Antibody Fv design against a bacterial PqqD family protein

Target, a PqqD family protein: MTPTLNHRPVRATTVTTSMVGEEAVLLQPDHGQIKVLNDVGARVWQLADGTRTVRSIVAEICLEYEVEQERAEADTLAFIADLEAKSLLMLEPSAHPGEAASGDP

Starting Fv: VH: QVQLVQSGAEVKKPGASVKVSCKASGYNVGSSHVNWVRQAPGQGLEWMGLILSNFDVINYAQKLQGRVTMTTDTSTSTAYMELRSLRSDDTAVYYCAREGPRRPKNYWGQGTLVTVSS VL: DIQMTQSPSSLSASVGDRVTITCKASQNIDNYLGWYQQKPGKAPKRLIYSASKLLSGVPSRFSGSGSGTEFTLTISNLQPEDFATYYCQQTKNRHLTFGQGTKLEIK

In silico complex, binder last:
Amino acid sequence: MTPTLNHRPVRATTVTTSMVGEEAVLLQPDHGQIKVLNDVGARVWQLADGTRTVRSIVAEICLEYEVEQERAEADTLAFIADLEAKSLLMLEPSAHPGEAASGDP
Amino acid sequence: QVQLVQSGAEVKKPGASVKVSCKASGYNVGSSHVNWVRQAPGQGLEWMGLILSNFDVINYAQKLQGRVTMTTDTSTSTAYMELRSLRSDDTAVYYCAREGPRRPKNYWGQGTLVTVSS
Amino acid sequence: DIQMTQSPSSLSASVGDRVTITCKASQNIDNYLGWYQQKPGKAPKRLIYSASKLLSGVPSRFSGSGSGTEFTLTISNLQPEDFATYYCQQTKNRHLTFGQGTKLEIK
């Protein structure tokens, strides 16, 4: 699935997160895999709680780091796509006026 | 290369307003945050506020709420800070800065002296 | 806003000394704390972010520690170029507040 700025990423409940300083270690027991996130990736991961669109996550990154919007958007979208492809997070669709809200599975 | 260049020194009377500019080069001023910080003579640093205009994020220091306005003009890549109802204790050097909590790179303007005298 | 209190307000020391500057926050700020150095007539420079991480090019004689509400900046083996004013800044929220500063003077 290709993420957009209006998607709401949410961490998979099957993933255990351990913070080491500002970095994160993700453990997914069903796949027997460990993924290490640097400080920026760990921050995006923390913000991916289903309450924020990708655009809102990008805004937080631009406030916390010295980065331009365009680069932050591209990097965040690519990072979220990678995590979604690895089943580490899910993408909830945005709600628009007049659209039925998407259901969680 | 990121660079922040500020407008020149100003002398104002109490009750007037001042609008300090900060021209950003090397990027679109609306695409990244800008902080405003001032320092009265012989005094410490005082954060005034920040703006990330492409996301409609603006936060002002509580002390200055109601007297300060921060804006950007993307056509000239310039940030502005306007301080109204000036008092003598607003005499300070005013800085614009691109400084984040994480991995900062120390992008500061050269400072603008604003003198408020009767 | 979160209040930041530095101590001492001024300090005299000699080249080669070890000095410690303390910063206290009015509420928990985790590790969201920066340290700045400012020399007369110049803009401030961030030395440390996230309480303990040095920016590139900052000498290793500078170190930061602490979390929560109490933080320290330690400068070992003071050099002539280290005599300046130092500020802490909380970066937990979007109302970034500075401590009042500590002036480090040569004895």

The site was an acidic surface of helix and loop with a hydrophobic patch at target Val58, Ala59, Cys62 and Leu63. In the starting design, CDR-H2 covered that patch, CDR-H3 ran along target Glu64, Tyr65 and Glu66, and the light chain reached target Glu22 and Glu60. All structures and outcomes here were model-based predictions, and none was tested experimentally.

Binder residues carry H: for the heavy chain or L: for the light chain, and residues without a prefix belong to the target. Numbering is sequential along each chain, not by an antibody scheme. A script made each candidate from the best design so far, called the parent sequence.

Candidate 1. Per the model, H:Y27E probably impaired recognition of the target severely. In CDR-H1, H:Tyr27 had rested against Glu68, and after the mutation the complex could not be modelled reliably. Putting a carboxylate beside Glu68 plausibly turned a neutral contact into a repulsive one.

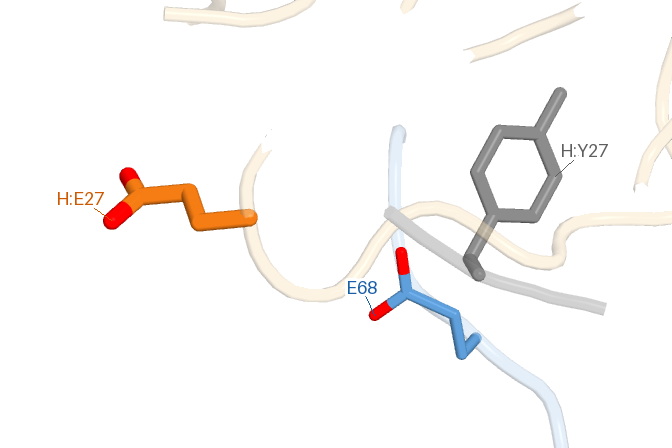
H:Y27E overlaid on the parent pose near Glu68, with the old side chain gray, the new one orange and the target blue. Dashes in these pictures mark polar contacts in a single prediction; the text goes by what most predictions agree on, which may be fewer bonds.

Candidate 2. At a quick pass, H:R98W with H:R102V seemed to hurt predicted binding badly. Both CDR-H3 arginines had formed salt bridges, H:Arg98 with Glu68 and H:Arg102 with Glu22, and between them they had lain against Glu64, Tyr65 and Glu66. No dependable binding mode remained. Losing two positive charges at an acidic site was the likely cause, although the share of each mutation was unknown.

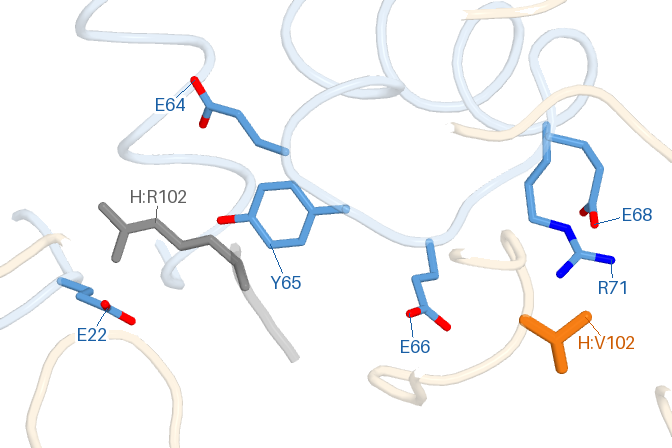
H:R102V overlaid on the parent pose, with Glu22, Glu64, Tyr65 and Glu66.

Candidate 3. Judged against the parent sequence, H:N106A conferred diminished predicted binding. H:Asn106 in CDR-H3 had only grazed Glu66, and alanine made no lasting contact. Nearby, H:Arg102 lost its salt bridge with Glu22 and H:Lys105 its backbone hydrogen bond to Glu66. A new bridge from H:Arg98 to Glu66 and relief of the like-charge approach between H:Glu99 and Glu66 apparently did not compensate. The asparagine may have helped to shape the loop.

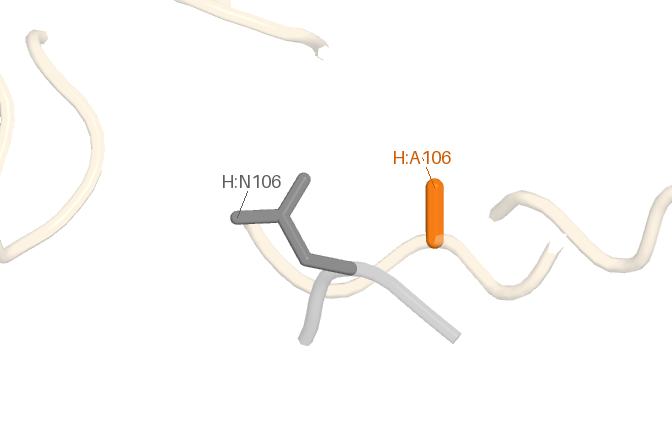
H:N106A in close-up, with no target residue near enough to draw.

Candidate 4. Under H:V57A, the computed affinity moved sharply downward. H:Val57 in CDR-H2 had sat against Leu63, and the alanine variant could not be placed on the target with confidence. The shorter side chain probably left part of the hydrophobic patch uncovered.

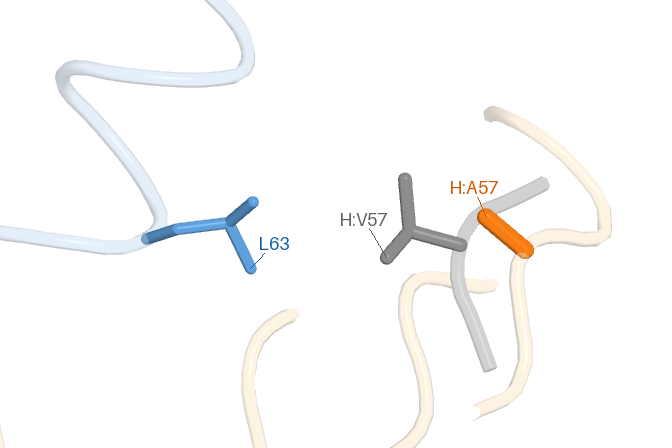
H:V57A beside Leu63, overlaid on the parent pose.

Candidate 5. With H:L50P in place, the target was predicted to be engaged far worse than by the parent sequence. H:Leu50, at the start of CDR-H2, had only brushed Leu63, yet the variant had no trustworthy pose. So slight a contact hardly explained the result. Proline, which restricts the backbone and lacks an amide hydrogen, may have distorted the strand supporting the loop.

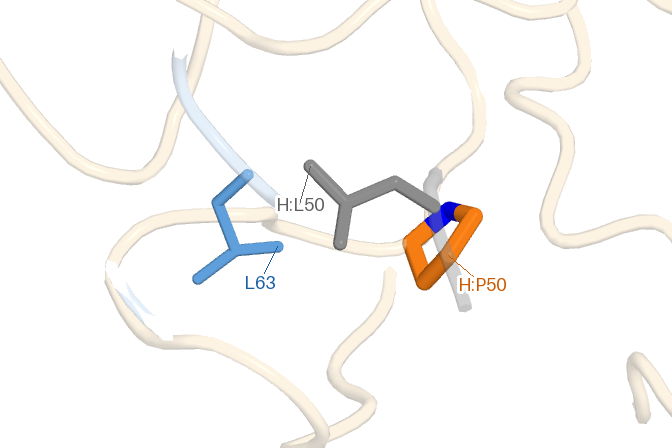
H:L50P near Leu63, overlaid on the parent pose.

Candidate 6. Once H:F55R was introduced, binding was expected to decrease greatly relative to the parent sequence. The ring of H:Phe55 in CDR-H2 had nestled among target Arg55, Val58, Ala59 and Gln69, and no convincing complex emerged with arginine. A charged group probably suited this largely nonpolar spot poorly, especially beside the target's own arginine.

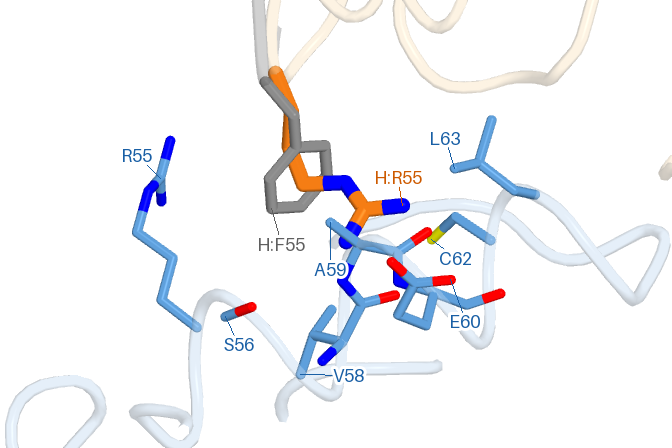
H:F55R overlaid on the parent pose, with target Arg55, Val58, Ala59 and Cys62.

Candidate 7. Per the model, L:Y32W probably enhanced recognition of the target. L:Tyr32 in CDR-L1 had made no consistent contact, whereas tryptophan lay against Arg43 and Glu64. The larger indole seemed to span a gap that tyrosine could not, offering a broad face to these long side chains. This candidate became the parent sequence.

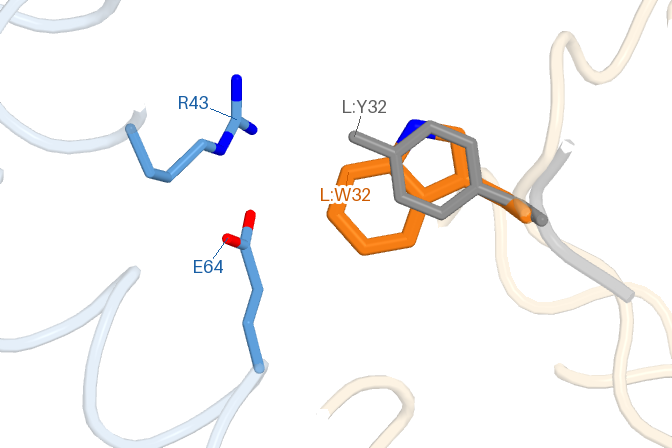
L:Y32W with Arg43 and Glu64.

Candidate 8. On a quick look, H:G100E with H:P101L seemed to do great harm to modelled binding. In CDR-H3, H:Gly100 had made a backbone hydrogen bond to Glu66 and H:Pro101 had leaned on Glu64. The double mutant gave no reliable pose. An added acid among target glutamates, the loss of proline's rigidity, or both could have been responsible.

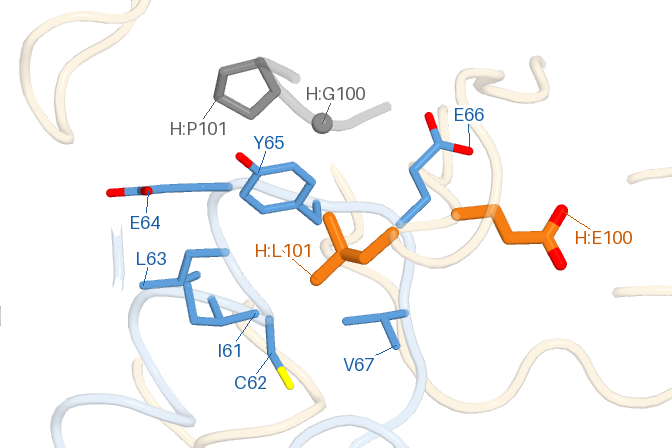
H:G100E and H:P101L overlaid on the parent pose, along the target from Ile61 to Val67.

Candidate 9. Compared with the parent sequence, H:R103H conferred much weaker predicted binding. In this parent, H:Arg103 of CDR-H3 formed a salt bridge with Asp39 and lay against Tyr65. Histidine contacted Tyr65 and Glu66 and hydrogen-bonded to their backbone, but the bridge was gone. H:Phe55 gained Cys62, while H:His33, H:Leu52 and H:Val57 lost packing on Glu66, Cys62 and Leu63, respectively. A short, mostly neutral ring apparently could not replace arginine's reach and charge.

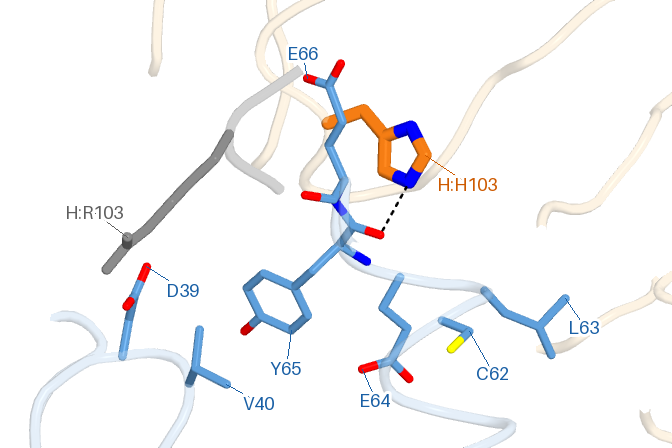
H:R103H with Asp39, Val40, Tyr65 and Glu66.

Candidate 10. Under H:G100F, the predicted affinity moved upward. The glycine's backbone hydrogen bond to Glu66 gave way to phenylalanine packing across Glu64, Tyr65 and Glu66. H:Phe55, H:Arg102 and H:Arg103 also gained packing, although H:Tyr27 left Glu68 and H:His33 lost its contacts with Cys62 and Glu66. The added buried surface probably outweighed those losses, and bulk at this position alone now looked an unlikely explanation for candidate 8. The mutation was carried forward.

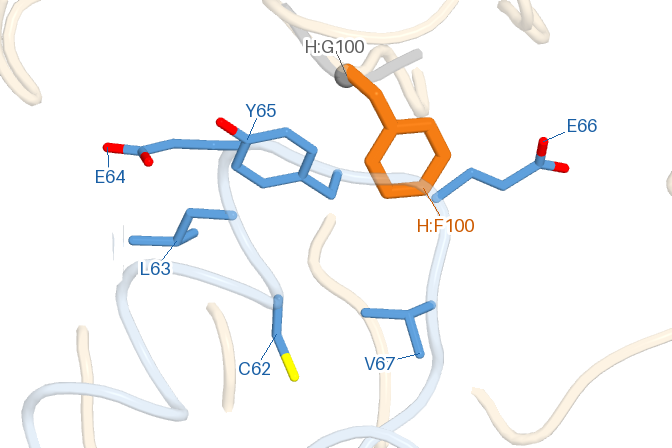
H:G100F with Glu64, Tyr65 and Glu66.

Candidate 11. With L:N31T and L:H95P in place, the modelled Fv engaged the target better than the parent sequence did. L:Asn31 in CDR-L1 had hydrogen-bonded to Glu22, which threonine scarcely reached, and CDR-L3 position L:95 had no stable contact before or after. H:Leu50 settled onto Leu63, while H:Arg102 lost packing on Glu64 and hydrogen bonds from H:Asn54 to Arg55 and from H:Tyr107 to Glu66 disappeared. These contacts did not readily explain the gain, and neither mutation could be credited alone. Both entered the parent sequence.

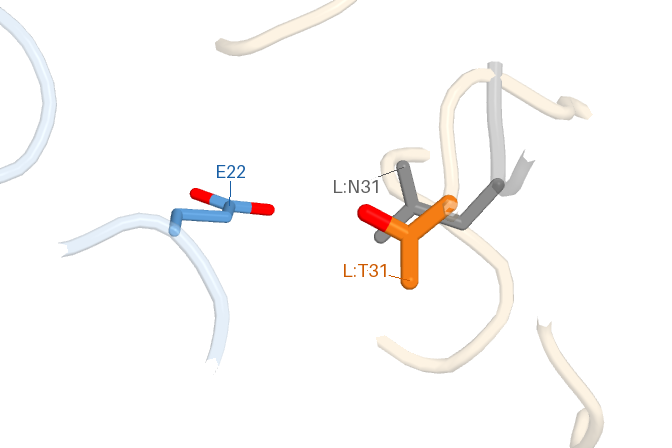
L:N31T with Glu22.

Candidate 12. Once H:H33N was made, binding was expected to stay about level with the parent sequence. H:His33 in CDR-H1 had rested on Leu63, and the smaller asparagine only skimmed Cys62 and Leu63. The histidine's packing therefore seemed to contribute little at this stage. The mutation was not kept.

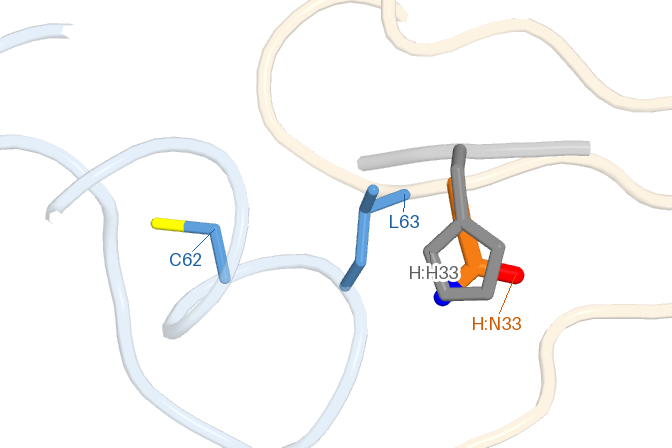
H:H33N with Cys62 and Leu63.

Candidate 13. Per the model, H:P101G probably impaired recognition of the target greatly. Proline's contact with Glu64 was replaced by a backbone hydrogen bond to Glu66, and the neighbouring H:Phe100 lost its packing on Glu64, Tyr65 and Glu66. New CDR-H1 contacts with Glu66, Glu68 and Gln69 did not make up for it. The rigid proline had plausibly held the aromatic ring in position, which flexible glycine could not do.

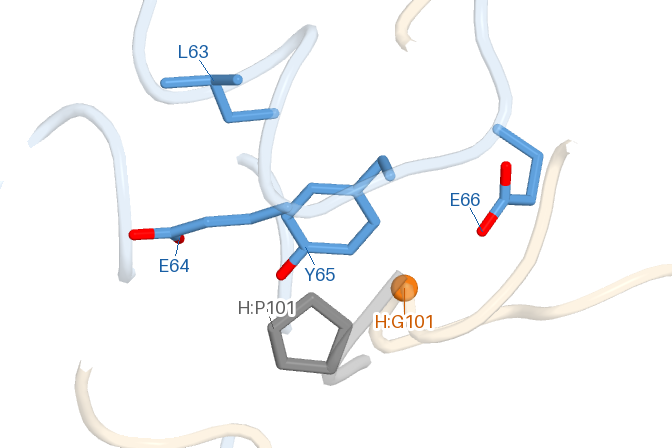
H:P101G with Leu63, Glu64, Tyr65 and Glu66.

Candidate 14. At a quick pass, H:L50A seemed to hurt computed binding. H:Leu50 by now sat against Leu63, and alanine had no persistent contact with the target. As with H:V57A, trimming an aliphatic side chain near Leu63 probably sacrificed hydrophobic burial. The milder penalty than with proline fitted alanine being easier on the backbone, though the parent sequences differed.

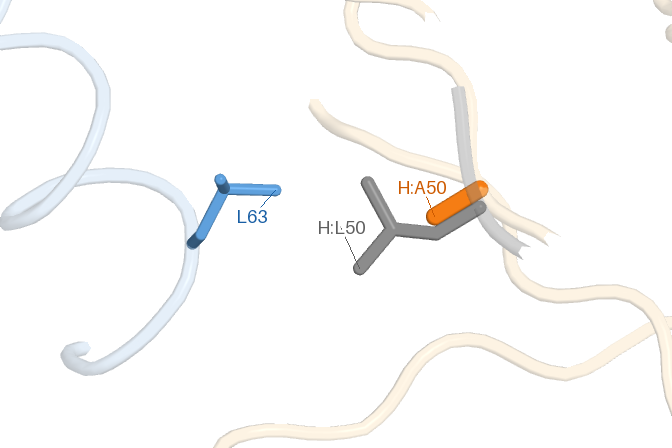
H:L50A with Leu63.

Candidate 15. Judged against the parent sequence, H:F100Y with L:S50E conferred greatly diminished binding in the model. Tyrosine kept phenylalanine's contacts with Glu64, Tyr65 and Glu66. In CDR-L2, L:Ser50 had hydrogen-bonded to Glu22, and glutamate instead pressed a like charge against it. H:Arg102 shifted its packing from Glu22 to Glu64 and came near the positive Arg43, while H:Arg103 left Glu66. Repulsion at Glu22 was the likelier cause, but neither mutation was tried alone.

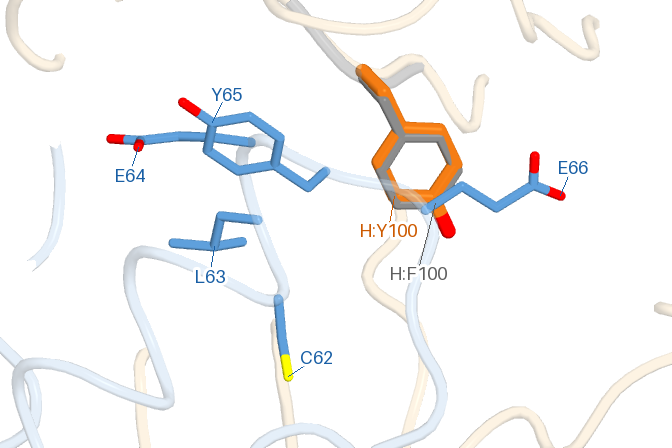
H:F100Y with Glu64, Tyr65 and Glu66.

Candidate 16. Under H:F55R and L:R94G, the predicted affinity moved steeply downward. H:Phe55 had contacted target Arg55, Val58, Ala59, Cys62 and Gln69, and L:Arg94 in CDR-L3 had formed a salt bridge with Glu60. The model found no credible arrangement for the variant. H:F55R had already done similar damage alone, so the cost of removing the light-chain bridge could not be judged.

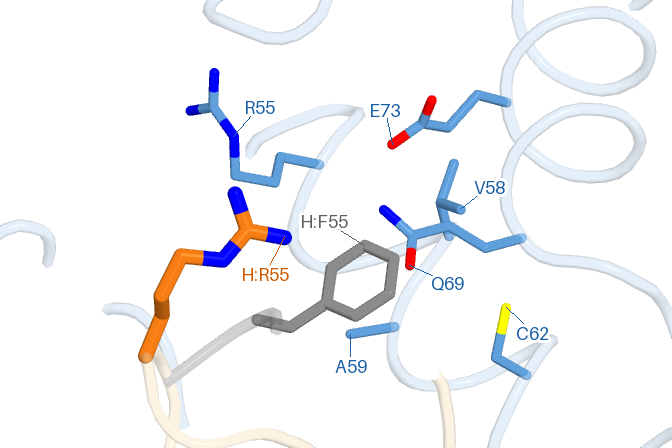
H:F55R overlaid on the parent pose, with target Arg55, Val58, Ala59, Cys62 and Gln69.

Candidate 17. With H:N54H and H:R103Y in place, the target was predicted to be engaged worse than by the parent sequence. In CDR-H2, H:Asn54 had hydrogen-bonded to Gln69. Histidine lay against that residue, bonded to Glu73 and made a backbone hydrogen bond to Arg55. H:Tyr103 kept the contact with Glu66 but lost Tyr65 and the Asp39 salt bridge. Elsewhere, H:Phe55 reached Glu73, and H:Arg98 bridged to Glu66 as H:Lys105 left it. Loss of the Asp39 bridge echoed candidate 9 and may have dominated, although the two mutations were not separated.

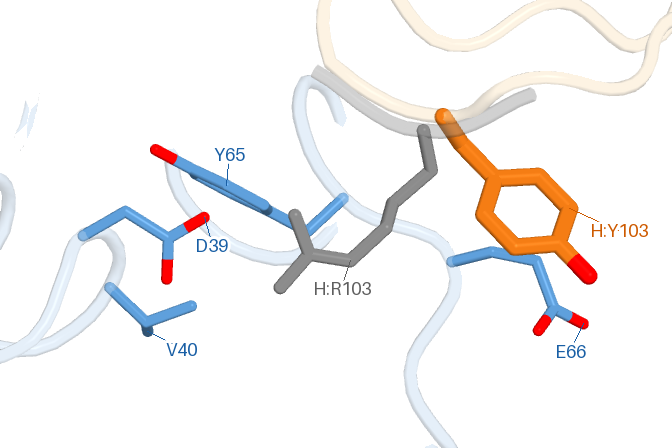
H:R103Y with Asp39, Val40, Tyr65 and Glu66.

The best design overall was candidate 11, which carried H:G100F, L:N31T, L:Y32W and L:H95P. It was predicted to bind far better than the starting Fv, and its interface was modelled with confidence.

Final Fv: VH: QVQLVQSGAEVKKPGASVKVSCKASGYNVGSSHVNWVRQAPGQGLEWMGLILSNFDVINYAQKLQGRVTMTTDTSTSTAYMELRSLRSDDTAVYYCAREFPRRPKNYWGQGTLVTVSS VL: DIQMTQSPSSLSASVGDRVTITCKASQNIDTWLGWYQQKPGKAPKRLIYSASKLLSGVPSRFSGSGSGTEFTLTISNLQPEDFATYYCQQTKNRPLTFGQGTKLEIK

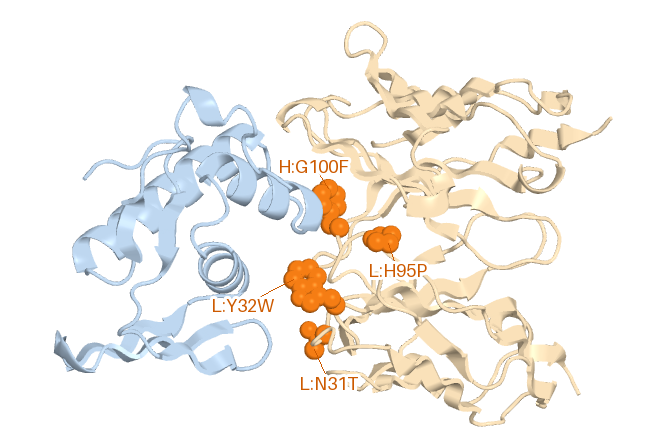
The whole final complex, with the target pale blue, the binder pale orange and the side chains that differ from the start as orange spheres.

The predictions favored a nonpolar centre surrounded by positive charge. Over the helical patch, they favored aromatic H:Phe55 against Val58, Ala59 and Cys62, with full-sized aliphatic side chains around Leu63, where H:Leu50 and H:Leu52 sat in the final complex. Large rings were also preferred at H:100, along Glu64 to Glu66, and at L:32, against Arg43 and Glu64, and H:Pro101 appeared to support the first of these. Around the rim, basic side chains met the target's acids: H:Arg103 paired with Asp39, H:Arg102 and L:Lys53 with Glu22, and L:Arg94 with Glu60. Of these, only H:Arg103 was probed by a single mutation. Position H:33 accepted either histidine or asparagine.

The predictions disfavored designs that placed acids beside target glutamates, as at H:27 and L:50, removed CDR-H3 arginines, put arginine at H:55 or shortened H:Leu50 or H:Val57. They also favored leaving alone the residues that seemed to set loop shape, keeping H:Pro101 and H:Asn106 and avoiding proline at H:50.